The target is a DUF6894 domain-containing protein from Bosea, possibly a single domain of it: MPKYRFMTDDGDTLDLNPDWLDFPDDKAAIREAQRALADMARDSLPDGPHRVMRVVVEVVGGGVVYQASLEFNGEASSDMRAKANAGFAHGNGKLT

The binder we start from is a nanobody: EVQLVESGGGLVQAGGSLRLSCVASGITIRGHALAWYRQPPGNERDWVATIYKEEIYYADSVKGRFTVSRDNAKNTLYLQMNSLEPEDTATYYCWDFQEMIWGQGTLVTVSS

Backbone model:
Amino acid sequence: MPKYRFMTDDGDTLDLNPDWLDFPDDKAAIREAQRALADMARDSLPDGPHRVMRVVVEVVGGGVVYQASLEFNGEASSDMRAKANAGFAHGNGKLT
Amino acid sequence: EVQLVESGGGLVQAGGSLRLSCVASGITIRGHALAWYRQPPGNERDWVATIYKEEIYYADSVKGRFTVSRDNAKNTLYLQMNSLEPEDTATYYCWDFQEMIWGQGTLVTVSS
């Protein structure tokens, strides 16, 4: 079987795992990389308004065969501002 | 504009040494994972070495002969190549993991 390795970045921690893994072909390794991105998104998205998650797939003797990223941009502060303004009679305008 | 520019390639006799440089512009390399790859004539691009903070990894074929380093103040990645062999003949590329970009390459030719 061809051997692949996966380098990942979840936006906080870069994992340069040097271990080579067996996959039947590039398509199988790429599918695994895409699943890894989805898992990172599920695990990481509550943390802040902006995050970039990355994966790179290498094959032994062939170099980089795939790279992908997900970029998250969230906007919650305008909704929080609207609620804060509606609640300004609270005294400090803080939402909880 | 983000760019990586390799230099220092050339013709060298077997047993000789070369130092390659990769200068980054438009980004700072501090905190980035950086790598060297090489493409022998008529072949695919092969991994050579990676540096990330204190973590340094080498391909088995170059271990003990090549040394990767970086100078964050000069925004430059280096590859010191010693005990060169004809099999080291290739175009050498630097690569930035976070930016997912390649340099243009610099040709190294090792003559017997």
């Amino acid at each position: 079987m061809p051997k692949y390795r996966f380098m990942t970045d979840d936006g906080d921690t870069l994992d340069l795992n040097p271990d080579w893994l067996d996959f039947p072909d590039d398509k199988a390794a790429i599918r695994e990389a895409q699943r890894a991105l989805a898992d990172m998104a599920r695990d990481s998205l509550p943390d802040g308004p902006h995050r970039v998650m990355r994966v790179v797939v290498e094959v032994v003797g062939g170099g980089v065969v795939y790279q992908a990223s997900l970029e998250f941009n969230g906007e919650a502060s305008s909704d929080m501002r609207a609620k804060a303004n509606a609640g300004f009679a609270h005294g400090n305008g803080k939402l909880t | 504009e983000v760019q990586l520019v390799e230099s220092g390639g050339g013709l060298v006799q077997a047993g000789g040494s070369l130092r390659l440089s990769c200068v980054a512009s438009g980004i700072t390399i501090r905190g980035h994972a950086l790598a060297w790859y090489r493409q022998p004539p008529g072949n695919e691009r092969d991994w050579v070495a990676t540096i990330y903070k204190e973590e340094i990894y080498y391909a088995d074929s170059v271990k003990g002969r090549f040394t990767v380093s970086r100078d964050n103040a000069k925004n430059t990645l280096y590859l010191q190549m010693n005990s060169l062999e004809p099999e080291d003949t290739a175009t050498y590329y630097c690569w930035d993991f976070q930016e997912m970009i390649w340099g243009q390459g610099t040709l190294v030719t090792v003559s017997s």

The site is built mostly from the target's strands. They present hydrophobic side chains, M7, L14, V56 and V64, among polar and charged ones such as R54, E58 and Q67, while a loop adds L16 and P18. The nanobody's CDR3 lies against the strands, its CDR2 covers target L14, L16 and P18, and its framework forms hydrogen bonds with target E58 and G63.

All the structures and outcomes here come from a model's predictions, and none from experiment. Residues are numbered sequentially along each chain, without an antibody scheme. Every edit is in the nanobody, and we compare each variant with the template, the best design up to that point.

## Variant 1: Y52→G and W95→Y

Once Y52→G and W95→Y are in the sequence, predicted affinity is higher. In CDR2, glycine gives up the ring that lay against target L14 and L16, and only grazes L16. In CDR3, tyrosine keeps the tryptophan's contact with target V56, trades M7 for V64 and adds a hydrogen bond to Q67.

Elsewhere, binder D46 gains a hydrogen bond to the backbone of target G61, and binder F97 loses touch with target T8, D9 and L14. The new bonds may outweigh the losses, but this variant cannot separate the two edits. Both enter the template.

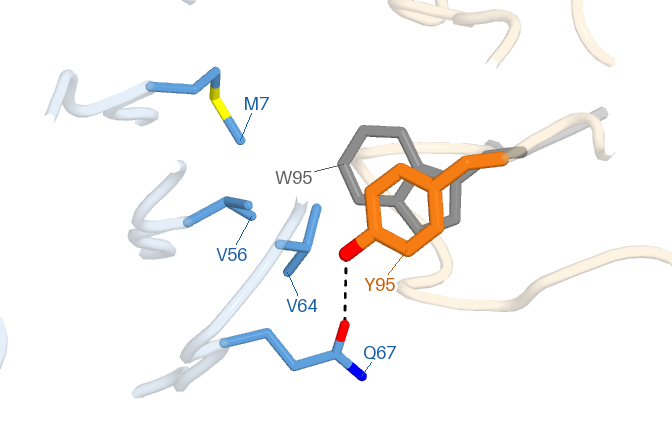
W95→Y, with the old side chain in gray, the new one in orange, and target M7, V56, V64 and Q67 in blue. Dashes in these pictures mark polar contacts in a single prediction; the text goes by what most predictions agree on, which may be fewer bonds.

## Variant 2: A33→L and M100→Y

Predicted binding by the A33→L, M100→Y variant trails far behind the template's. In the template, A33 touches target L14, while M100 meets target Q67 and A68. The variant cannot be placed reliably on the target, so we have no new contacts to read. Either larger side chain might crowd the interface, and we keep neither.

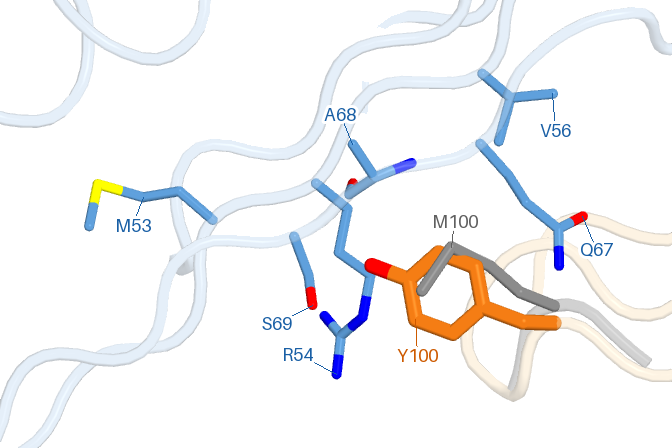
M100→Y, laid onto the template's pose beside target R54, V56, Q67 and A68.

## Variant 3: F97→M

As a result of F97→M, much of the predicted affinity is lost. The template's F97, in CDR3, rests on target M7, V56 and E58. Methionine is also hydrophobic, but it is flexible and has no flat face, which may be why no dependable complex emerges. F97 stays.

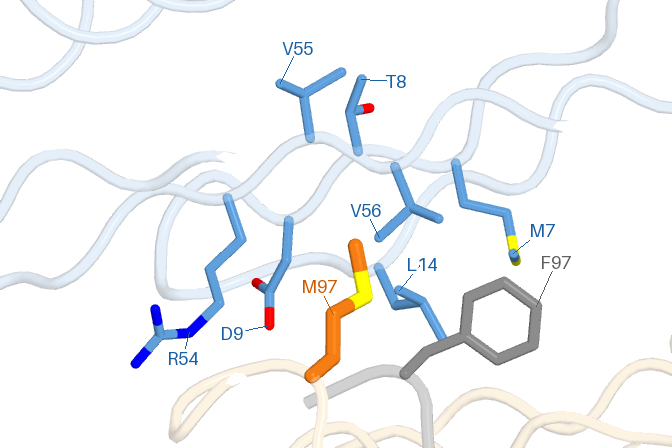
F97→M among target residues including M7, L14 and V56.

## Variant 4: F97→S

According to the model, F97→S appears to compromise binding severely. Its position on the target is uncertain. Small, polar serine would presumably leave target M7 and V56 without the cover that the ring provides. The template is unchanged.

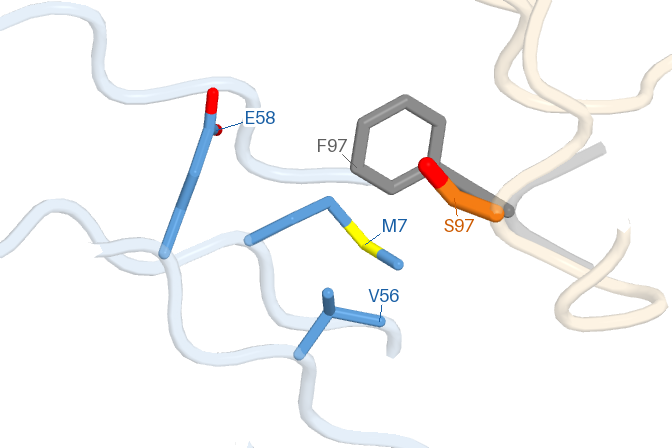
F97→S beside target M7, V56 and E58.

## Variant 5: F97→L

With F97→L in the sequence, affinity is expected to be far lower. Leucine ought to suit target M7 and V56 chemically, yet the model finds no convincing fit, and we keep F97. Taken with methionine and serine, this suggests that the spot needs the size and shape of the ring as well as its hydrophobicity.

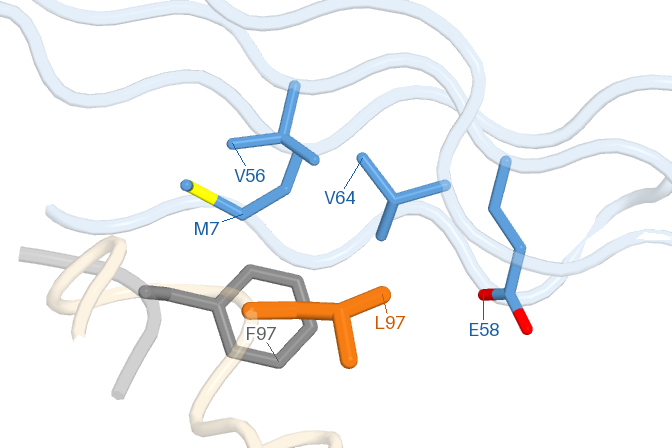
F97→L with target M7, V56, E58 and V64.

## Variant 6: Y57→R

Modelled binding by the Y57→R variant falls far short of the template's. Y57, in CDR2, lies against L16 and P18 of the target's loop. Aromatic rings sit well on leucine and proline, whereas neither offers a partner for arginine's charge. That is a plausible reason, though we have no trustworthy structure to check it against. Y57 remains.

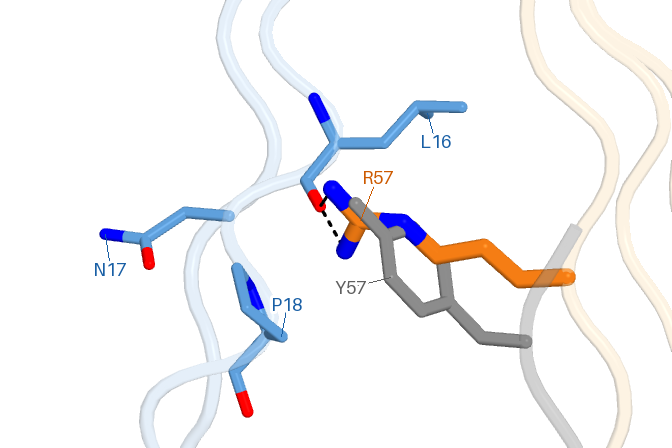
Y57→R next to target L16, N17 and P18.

## Variant 7: Y95→L

Y95→L brings a large loss of computed affinity. The template's Y95 does two jobs, touching target V56 and V64 and hydrogen bonding to Q67. Leucine has a shorter reach, and its side chain cannot make that bond. Either shortfall could explain why the model cannot settle on a complex. We keep the tyrosine.

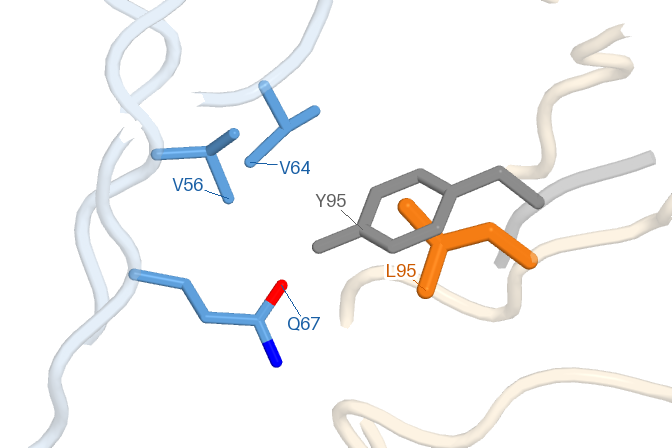
Y95→L facing target V56, V64 and Q67.

## Variant 8: M100→F

In the predictions, M100→F appears to boost binding. Phenylalanine retains the methionine's contacts with target Q67 and A68, along with the backbone hydrogen bond to Q67, and it also reaches target R54, V56 and S69. The ring probably helps by covering more of the strand surface without disturbing the backbone. F100 joins the template.

Tyrosine at this position was part of variant 2, but it came with A33→L, so we cannot pin that result on its hydroxyl.

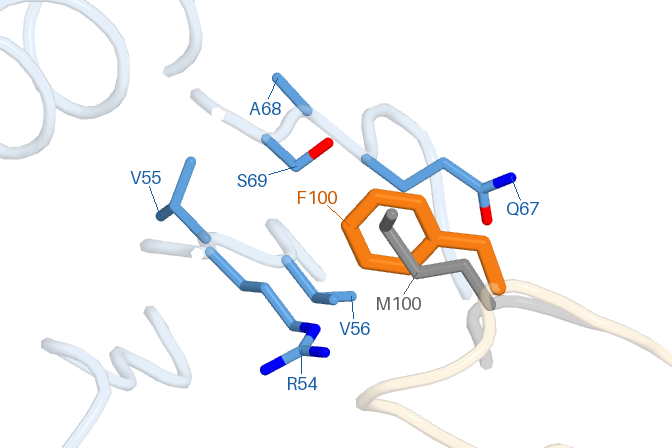
M100→F against target R54, V56, Q67, A68 and S69.

## Variant 9: G52→N

Once G52→N is in place, predicted affinity is much lower. Asparagine makes fuller contact with target L16 than glycine does, while binder E55 loses its own contact with that leucine. A polar amide may be a poor partner for a hydrophobic side chain, but these small shifts do not explain so large a drop. The edit is not kept.

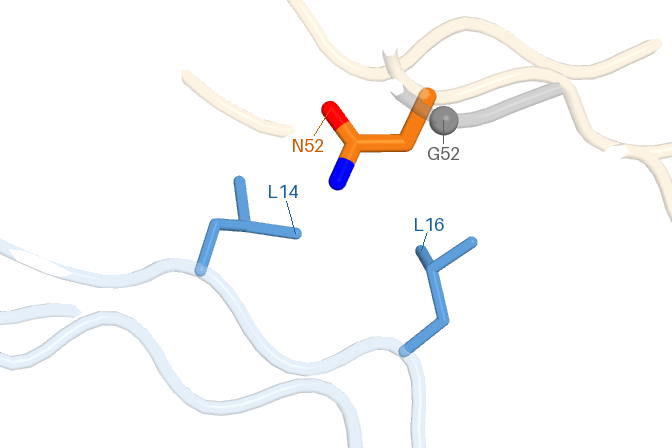
G52→N near target L14 and L16.

## Variant 10: T50→F

Computed binding by the T50→F variant lags far behind that of the template. The compact T50 already touches target L16, as does binder Y57. There may simply be no room for a phenyl ring here, although the variant gives no reliable arrangement in which to see a clash. T50 stays.

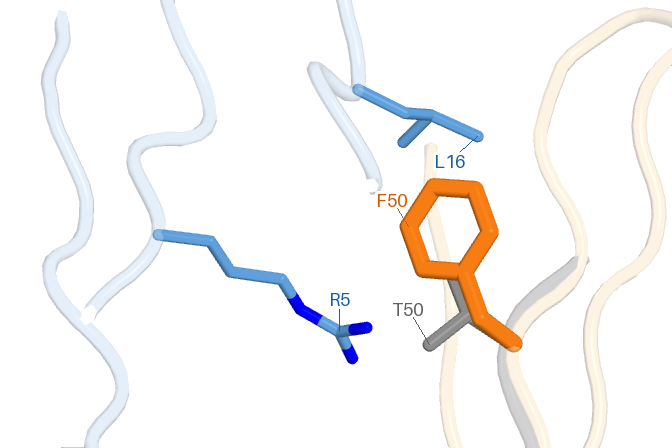
T50→F, superimposed on the template's pose, with target R5 and L16.

## Variant 11: G52→Y

As a result of G52→Y, the nanobody gains predicted affinity. This restores the starting residue, and where glycine only brushes target L16, the ring covers both L14 and L16. Burying those leucines is the likely benefit, and Y52 goes into the template.

We can now reread variant 1. Its gain probably came from W95→Y in spite of the glycine, although position 100 has changed in between. An improved pair of edits can carry an unhelpful one along.

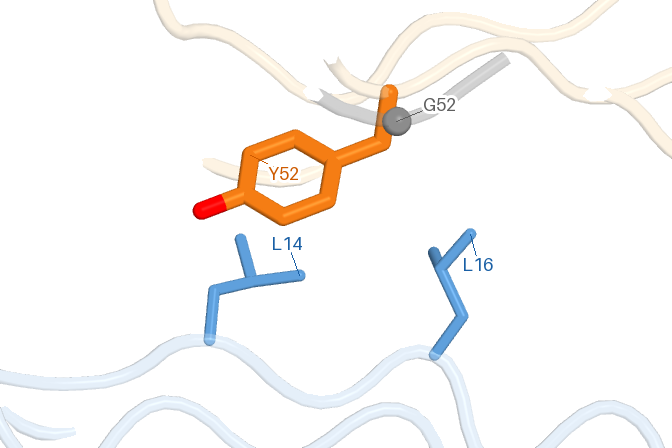
G52→Y alongside target L14 and L16.

## Variant 12: Y95→D and F100→L

By the model's account, Y95→D with F100→L appears to weaken binding greatly. Both template rings touch target V56 and Q67, and without them the complex is too uncertain to interpret. Aspartate would bring a charge close to target V56 and V64, and leucine would probably cover less than phenylalanine. We cannot divide the loss between them, and neither is carried forward.

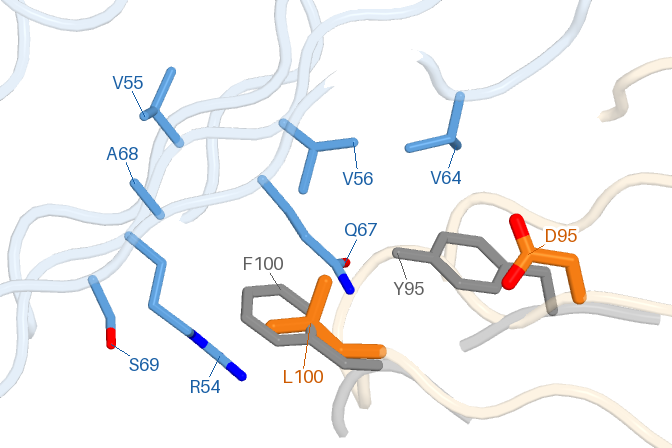
Y95→D and F100→L with target R54, V56, V64 and Q67.

## Variant 13: Y57→D and F100→L

Once Y57→D and F100→L are both present, expected affinity is far lower. One edit removes the ring on target L16 and P18, and the other removes the ring spanning target R54, V56 and Q67 to S69. No credible binding mode comes back, and this variant alone cannot tell us which patch matters more. The template stands.

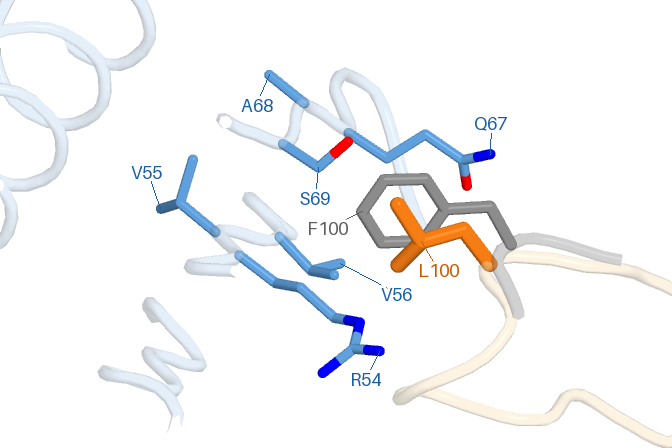
F100→L beside target R54, V56, Q67, A68 and S69.

## Variant 14: Y52→R

Binding by the Y52→R variant is predicted to be far weaker than the template's. Its placement is unresolved, so we reason from Y52, which lies across target L14 and L16. Arginine has the length to reach them, but its charged tip seems ill suited to two leucines. We retain Y52.

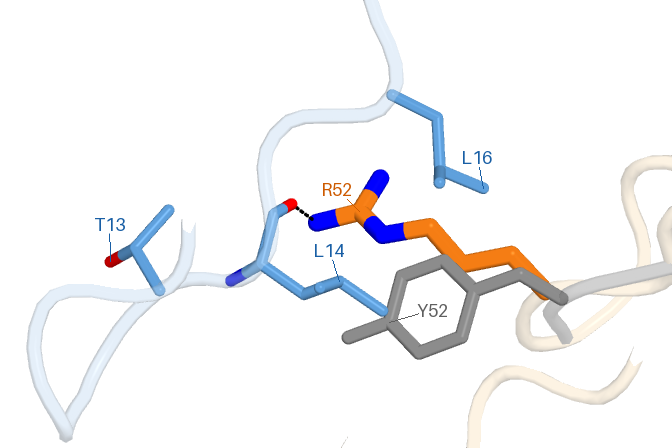
Y52→R near target T13, L14 and L16.

## Variant 15: Y57→D

With Y57→D alone, a great deal of modelled affinity is lost. The model again fails to seat the nanobody with any certainty, so this edit would be enough to account for variant 13, and the effect of F100→L remains unknown. Since both charges fare badly at position 57, the likely cause is the loss of a neutral ring against target L16 and P18. Y57 is kept.

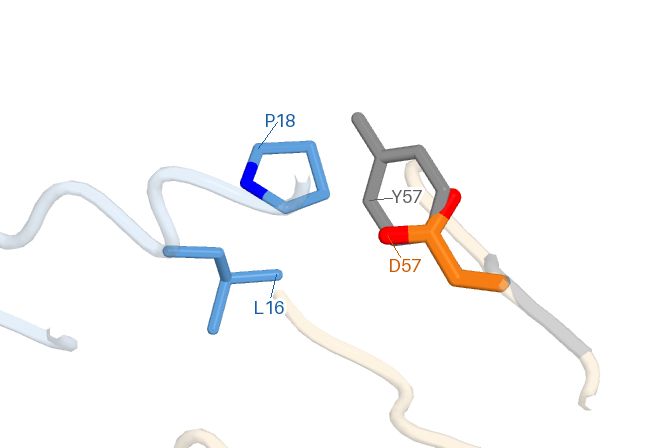
Y57→D, overlaid on the template's pose, with target L16 and P18.

## Variant 16: T50→M and Y95→Q

In the calculations, T50→M with Y95→Q appears to impair binding badly. There is no dependable structure to inspect. Methionine may be too long for the place threonine occupies by target L16. Glutamine could in principle hydrogen bond to target Q67, but it has no ring to lay on V56 and V64. Either edit could be responsible, and both are dropped.

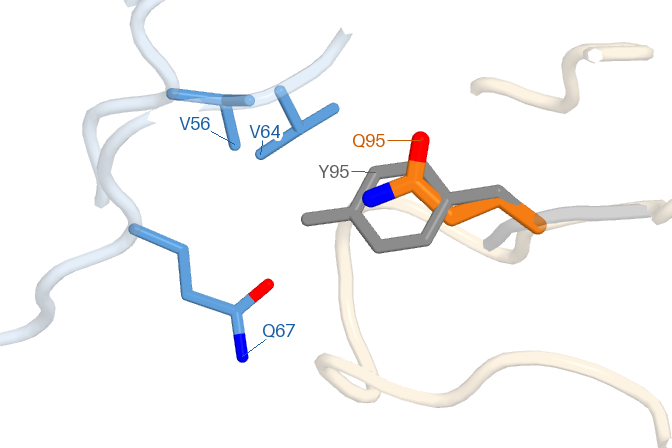
Y95→Q, laid onto the template's pose, with target V56, V64 and Q67.

## Variant 17: Y52→E

With Y52→E in the sequence, predicted affinity is much lower. Glutamate would set a negative charge where the ring covers target L14 and L16, and the model cannot say how this variant would sit. Glycine, asparagine, arginine and glutamate all point to the same inference, that these leucines prefer a broad, largely nonpolar partner. Y52 stays.

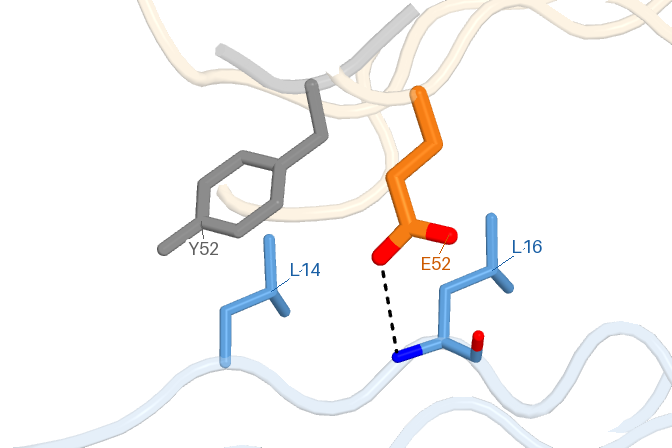
Y52→E facing target L14 and L16.

## The final design

The best design overall is variant 11: EVQLVESGGGLVQAGGSLRLSCVASGITIRGHALAWYRQPPGNERDWVATIYKEEIYYADSVKGRFTVSRDNAKNTLYLQMNSLEPEDTATYYCYDFQEFIWGQGTLVTVSS

It differs from the start only by W95→Y and M100→F, and it is predicted to bind far better, with a confidently modelled interface.

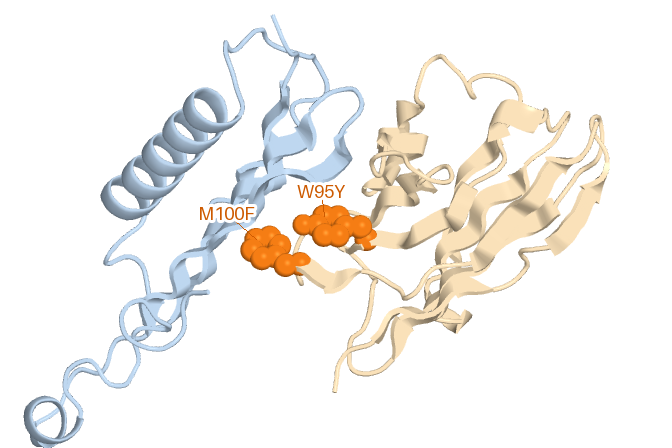
The whole final complex, with the target in pale blue, the nanobody in pale orange, and its changed side chains, Y95 and F100, as orange spheres.

So what does this target want from a binder? On its strands, the predictions favor a group of CDR3 rings around target V56. Binder Y95 also reaches target V64 and hydrogen bonds to Q67, binder F97 covers target M7, and binder F100 stretches from target R54 to S69. At the target's L14, L16 and P18, they favor tyrosines at binder positions 52 and 57, with a compact threonine at 50.

The binder's Y37, R45, D46 and Q98 add hydrogen bonds to target E58, G63, G61 and R54 respectively, and its W47 and W102 supply further contact. None of these is edited, so their importance is untested.

The predictions argue against charge at binder positions 52 and 57, glycine or asparagine at 52, a bulky ring at 50, and giving up the ring at 95 or 97, even for another hydrophobic side chain. What they favor is an aromatic face on each of the target's hydrophobic patches, wherever there is room for one.